Biochemist: The target is a Bacillota 1-acyl-sn-glycerol-3-phosphate acyltransferase, with this sequence: MSLYSIAKGILNVVFKFLFRVKVIGAENIPLKGKVIICSNHVSLLDPITVAISVPRRIYFMAKKELFENKILRKLLEKLGAFPVDREGADLAAVKNSLRILKNENALGIFPEGTRVDKENIDNAKPGVTMISIKGKAPIIPIYIDTRYKPFKQTKVIIGEPIALDEYFEKKLNMNNYYDLSKEVMSKIYSLKNSVIN

The binder is a nanobody, numbered sequentially along its chain, and starts as: EVQLVESGGRLVRTGGSLRLSCAASGFIFSNYAMGWFRQAPGKEREVVAAILAVSSMTWHADFVKGRFTISRDNAKNTVYLQMNSLKPEDTAVYYCAAVNKITPSAIGRAEYWGQGTQVTVSS

Folding the sequences together gives this model.
């Protein structure tokens, strides 16, 4: 058993107890092949919540400053996160993302780019669809429905794959990537109301 | 109950213009990509144009490119097809369709269809 698997197992028990995590739609996650896991972003805990909810190892790009807290840094690194500088164009982050996909791995992206207070499709950044289209990888939308209050339920709703393969061979400008990222973010937000308990 | 109701089809002369409307109800309109299809007598239904749910991205079939423009108003739950420079070969029943996907090709397997509106272009 890897350190990743041990850490994920422990965190799964802790999070399911503390935040009563309920996962819906895990069957929508491909077990093999390149894939992008996309989620709304409301908390520093979101990468952990996604990692325990998805039956695959996920590699995350995360803000450099998240790695300044020693406890959170060690936790994120054990879960497959790595720091990126998100100021300006971060070509290294794009290159690393495409490498992860080329290796047939699962990449985690938060299309909003940062944590947000209000849900708005205009918060979506173009990177998620740019990486999907250049990396030729499908997107799995996830909605995290939580306030991370102890003993209050957290729902993780995993939707059907979004295929962007029609766009793989097209020349797209930055506005096209923004538009498609808004469509992806709209699908993510729509998951909130897709499940009846 | 889901309903898509097309309107605006009529007889027009070659070179004329026409605007079709499709009013949607019974579902969350902003979750759905919309499209226009047409079917001439004895021919298969073919996609004319598609528009994504929340962005300005559109697709138009090559045979109408530059002449037809799809648009939508999510506040009014309505999708439009502005048809300019009409030709006799544009004569068909025009259908509105909806699918909860973000690719234009998915419109061909749309979840909901309208009843159609007749467009006739005279010589």

Where does it sit?

Structural biologist: On a largely helical patch. CDR2 faces target Asp179 and Glu183, CDR3 lies along target Ile162 to Tyr167, and both CDR1 and CDR3 reach target Lys187. All structures and outcomes here are computed predictions, not measurements. Each mutant is compared with the best design so far, the template.

Biochemist: Would K101D+I102F bind better or worse than the starting design?

Structural biologist: Far worse, by prediction, with no reliable pose. Binder Ile102 originally nestles against target Ile162, Leu164, Glu183 and Lys187, where a ring may not fit. Asp101 could also repel nearby target Glu160.

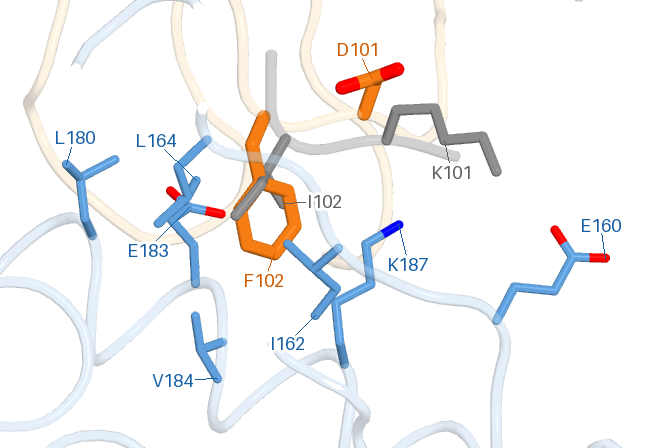
K101D+I102F near target Glu160, Leu164 and Lys187, with old side chains gray, new ones orange and target residues blue. In every panel, a dashed line is a polar contact in that particular model; the text goes by what most predictions agree on, which may be fewer bonds.

Biochemist: Would S56I+M57L lose grip?

Structural biologist: Yes, its predicted grip loosens greatly, and its placement is uncertain. Binder Ser56 loses the hydroxyl that bonds to target Asp179, and branched leucine may not copy flexible Met57's fit against target Asp179 and Leu180.

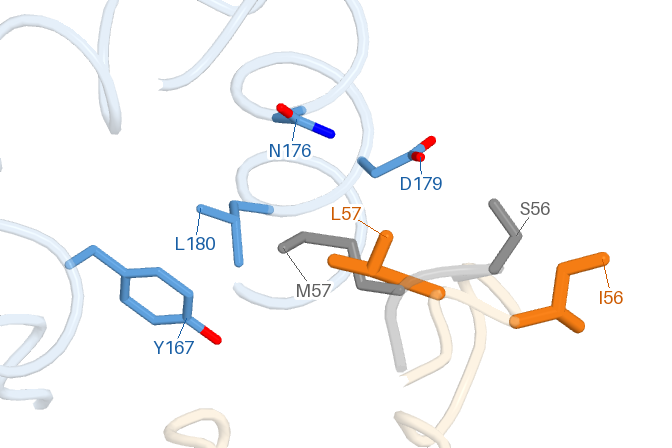
S56I+M57L beside target Asp179 and Leu180.

Biochemist: Would N31D+T103Q hold more firmly?

Structural biologist: Yes, it is predicted to, and it becomes the template. Binder Thr103 rests against target Glu166 and Tyr167, whereas the longer Gln103 meets target Ala163 and hydrogen-bonds to Asp165 and Glu166. Binder Asp31 keeps the backbone bond to target Lys187 and adds a complementary charge. Either edit could contribute.

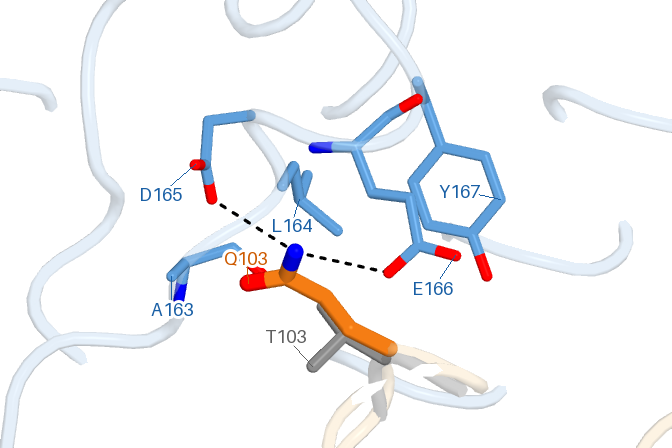
T103Q beside target Ala163, Asp165 and Glu166.

Biochemist: Is K101P+P104F better or worse?

Structural biologist: Predicted binding is far worse, with no convincing pose. Binder Lys101 and Pro104 only graze the target, so lost contacts explain little. Moving a proline may reshape CDR3.

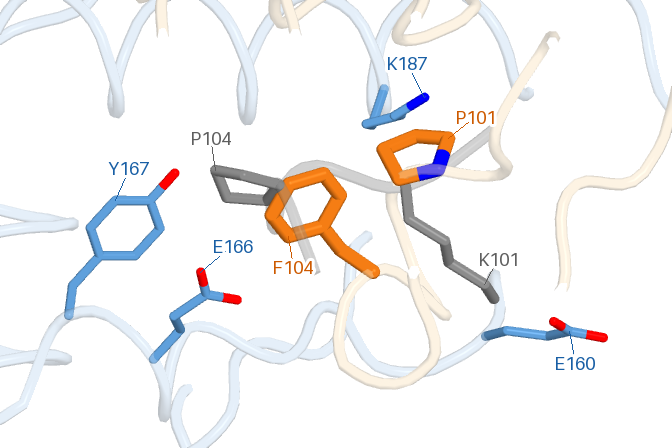
K101P+P104F overlaid on the template's pose, near target Glu160, Glu166 and Tyr167.

Biochemist: Does A33M+G108R loosen the grip?

Structural biologist: No, the modelled grip tightens, and both edits join the template. Neither position touches the target steadily, before or after. Binder Pro104 now settles against target Tyr167, suggesting an indirect effect, but the contacts leave the cause open.

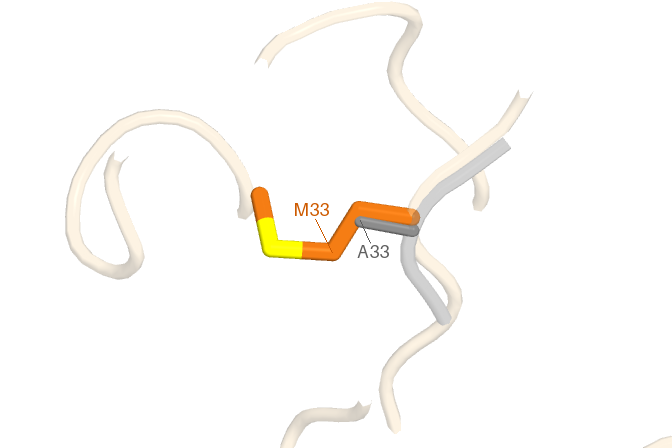
A33M, with no target residue close enough to draw.

Biochemist: Would M57Y+P104Y give a firmer hold?

Structural biologist: No, a far weaker one is expected, and no dependable pose emerges. Binder Met57 lies against target Asp179 and Leu180, and Pro104 against target Glu166 and Tyr167. A bulky tyrosine might crowd either spot.

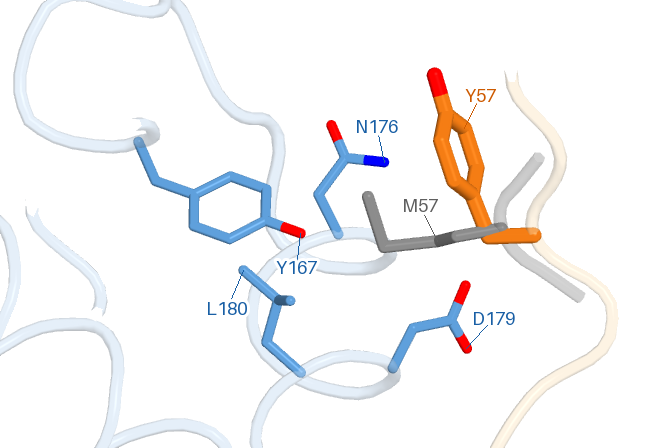
M57Y overlaid on the template's pose, beside target Asp179 and Leu180.

Biochemist: How does K101Y+Q103L compare with the template?

Structural biologist: It is predicted to bind worse. In this template, binder Lys101 forms a salt bridge with target Glu160, which tyrosine trades for glancing contacts. Leu103 touches more target residues but cannot hydrogen-bond to target Asp165. The extra packing apparently fails to repay these polar losses.

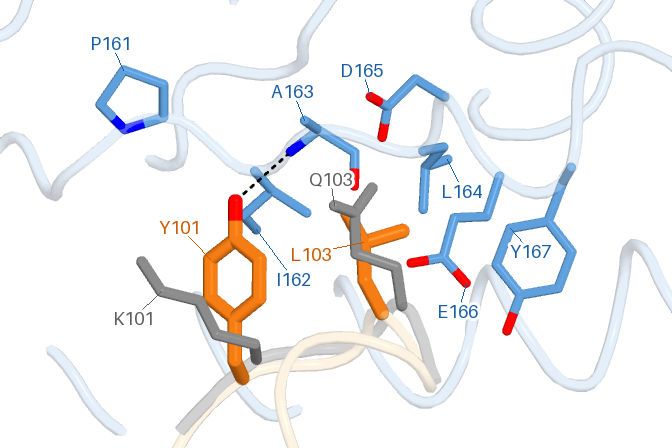
K101Y+Q103L along target Pro161 to Tyr167.

Biochemist: Would A53N+Q103V+P104N lose grip?

Structural biologist: Yes, severely in the prediction, leaving no trustworthy pose. Binder Ala53 bonds through its backbone to target Glu183, and a larger residue might disturb that. Valine lacks Gln103's amide for target Asp165, while replacing Pro104 may slacken the loop.

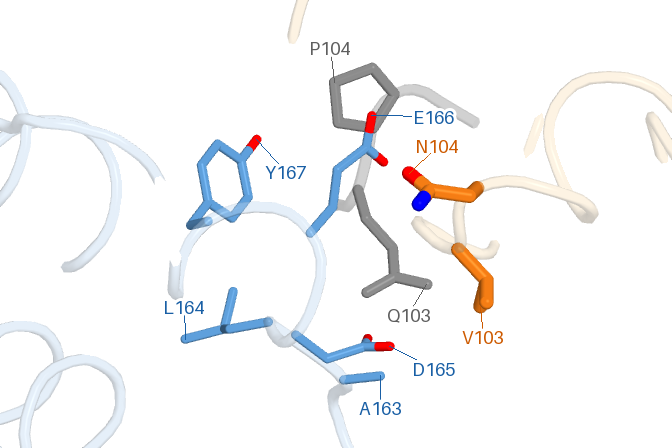
Q103V+P104N overlaid on the template's pose, along target Ala163 to Tyr167.

Biochemist: Does D31N+L52D hold more firmly?

Structural biologist: No, far less firmly as modelled, and its position is unresolved. Binder Leu52 leans on target Glu183, so aspartate would probably bring like charges together. Restoring Asn31 also removes a negative charge near target Lys187.

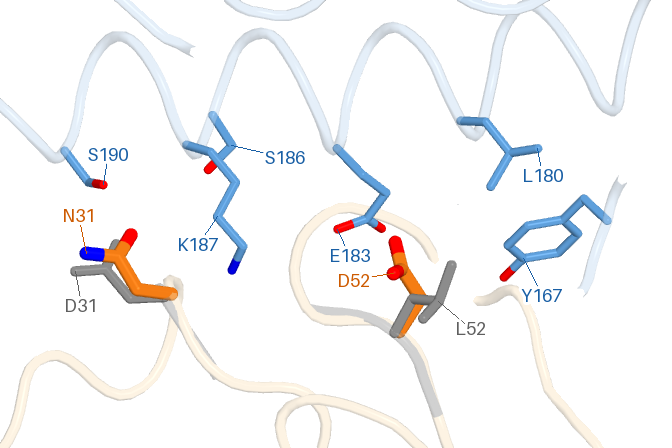
D31N+L52D overlaid on the template's pose, near target Glu183 and Lys187.

Biochemist: Would S55T+Q103N+P104F bind better or worse?

Structural biologist: Better, by prediction, making it the template. Binder Thr55 keeps serine's bonds to target Glu183 and adds contact with target Lys182, plausibly through its methyl. Asn103 still bonds to target Asp165, while its packing moves from target Ala163 to Leu164. Phe104 lies against target Tyr167 and gains a backbone bond to target Glu166, perhaps using the NH that proline lacks. P104F is therefore tolerated here, casting suspicion on K101P in the earlier pair.

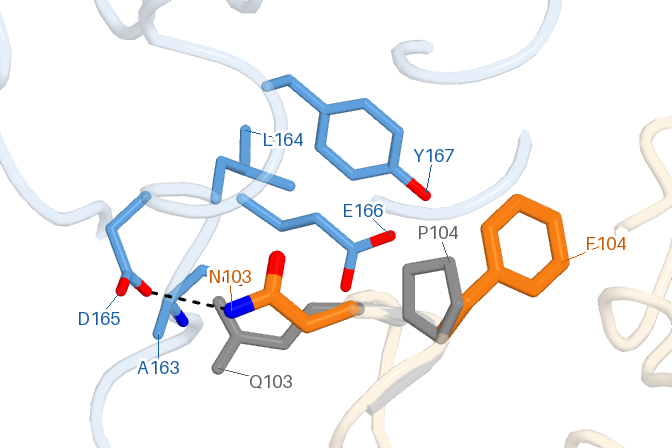
Q103N+P104F beside target Leu164, Asp165, Glu166 and Tyr167.

Biochemist: Does the grip loosen with I28Y+N103K+S105R?

Structural biologist: Yes, the computed grip is far looser, and the pose shifts. Binder Asn103 and Ser105 bond to target Asp165 and Glu166; their replacements instead make a backbone bond to target Lys187 and a salt bridge to target Glu160. Despite new contacts elsewhere, binder Asp31, Ala53 and Asn100 lose their hydrogen bonds. Position 28 goes from marginal contact to nothing steady.

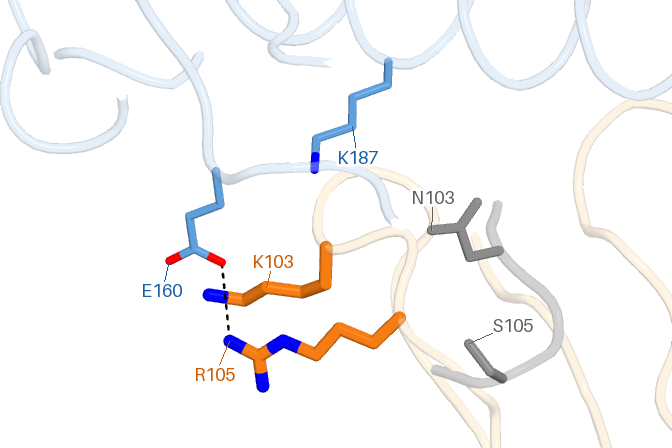
N103K+S105R near target Glu160 and Lys187, with the template overlaid on the new pose.

Biochemist: Would D31R+N100F+N103P hold on more firmly?

Structural biologist: No, much less firmly, according to the prediction. Binder Phe100 replaces a hydrogen bond to target Lys187 with packing, and Pro103 gives up the bond to target Asp165. Arg31 keeps its backbone bond and touches target Ser190, but its charge may be unwelcome beside target Lys187.

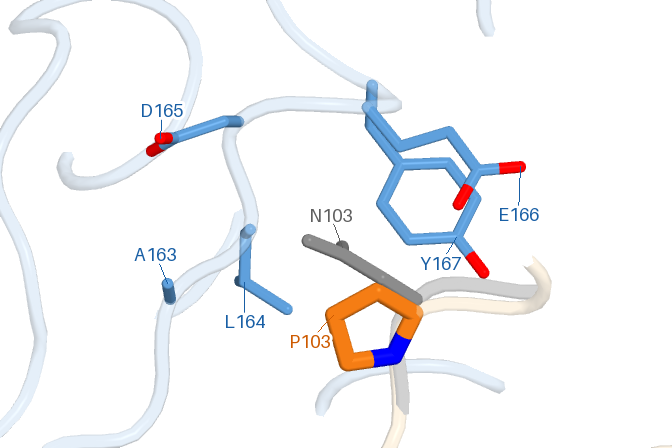
N103P beside target Ala163 to Tyr167.

Biochemist: Is A53I+T55I better or worse?

Structural biologist: Far worse in predicted binding, without a credible pose. Both binder positions bond to target Glu183 through their backbones. Isoleucines remove Thr55's hydroxyl and may be too bulky for that close approach.

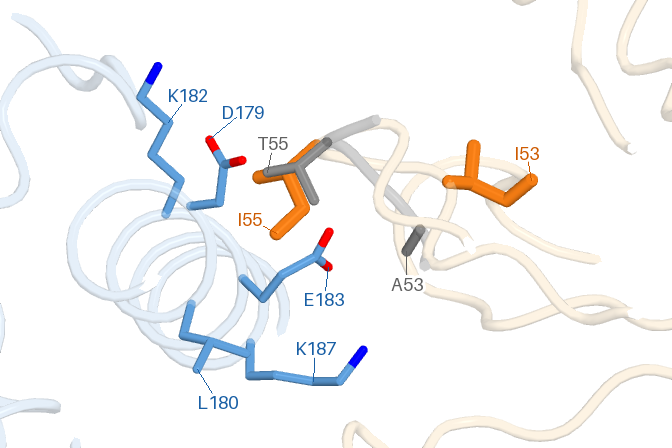
A53I+T55I overlaid on the template's pose, around target Lys182 and Glu183.

Biochemist: Would L52I+A53V+S56N lose grip?

Structural biologist: Yes, a large loss is expected, and the pose is uncertain. Binder Ser56 only brushes target Asp179 in this template, whereas Leu52 and Ala53 engage target Glu183. Branching next to the backbone at those positions may distort CDR2.

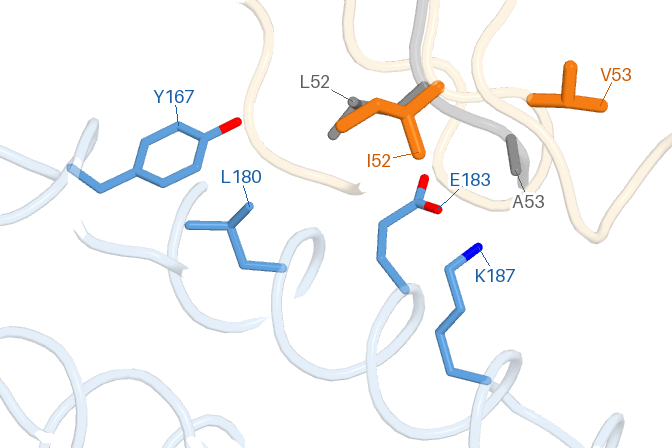
L52I+A53V overlaid on the template's pose, near target Leu180 and Glu183.

Biochemist: Does T55S+N103L give a firmer hold?

Structural biologist: No, the predicted hold is weaker. Binder Ser55 keeps the bonds to target Glu183 but loses touch with target Lys182. Leu103 again exchanges the bond to target Asp165 for broader packing, suggesting that polarity matters there, though neither leucine mutant isolates the edit.

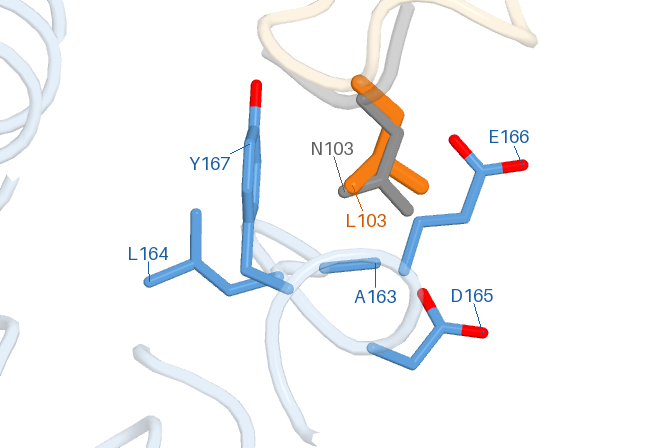
N103L beside target Leu164, Asp165 and Tyr167.

Biochemist: Would L52R+F104P+S105G bind better or worse?

Structural biologist: Far worse, as computed. Binder Arg52 gains a hydrogen bond to target Tyr167, but Pro104 loses a backbone bond to target Glu166, and Gly105 a side-chain bond to it. Binder Ala53 and Ile102 also lose their backbone bonds, so both loops seem disturbed.

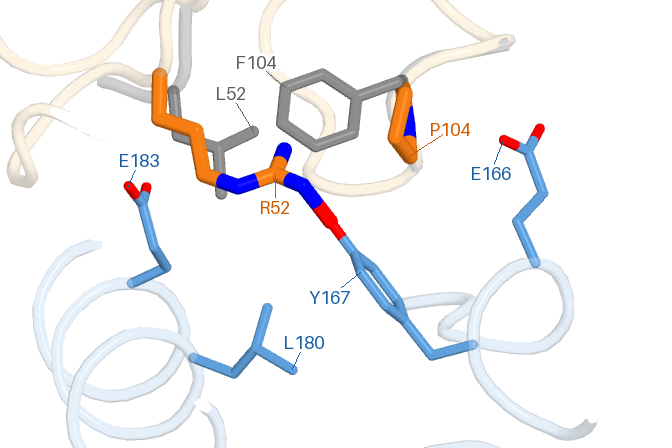
L52R+F104P near target Glu166, Tyr167 and Glu183.

Biochemist: Which design is best overall?

Structural biologist: The one carrying N31D+A33M+S55T+T103N+P104F+G108R, predicted to bind far better than the start, with a confidently modelled interface: EVQLVESGGRLVRTGGSLRLSCAASGFIFSDYMMGWFRQAPGKEREVVAAILAVTSMTWHADFVKGRFTISRDNAKNTVYLQMNSLKPEDTAVYYCAAVNKINFSAIRRAEYWGQGTQVTVSS

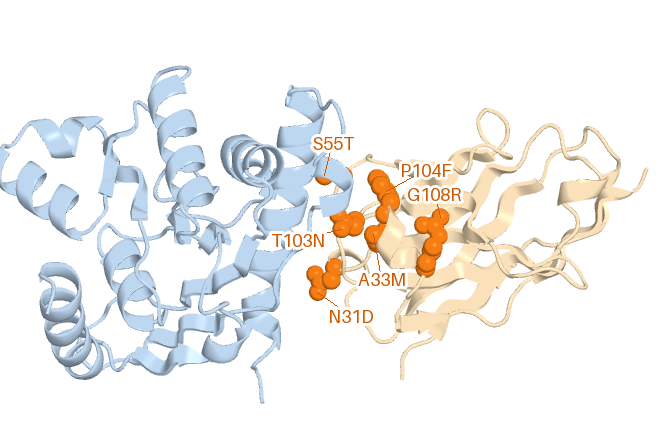
The whole final complex, with the target pale blue, the binder pale orange and side chains that differ from the start as orange spheres.

Biochemist: What does this target want from a binder?

Structural biologist: The predictions favor hydrogen bonds to its charged residues, around binder Ile102 tucked against target Ile162, Leu164 and Val184. In CDR2, they favor Leu52, small Ala53, Val54 and hydroxyl-bearing Thr55 around target Glu183, with flexible Met57 on target Leu180. In CDR3, they favor an amide at 103 for target Asp165, Phe104 against target Tyr167, and Ser105 for target Glu166. Binder Asp31 and Asn100 engage target Lys187, while Lys101 complements target Glu160.

They disfavor bulk at binder positions 53 and 102, charge at 52, proline at 101, and trading polar bonds for hydrophobic contact. Since every mutant combines edits, these single-position preferences remain inferences.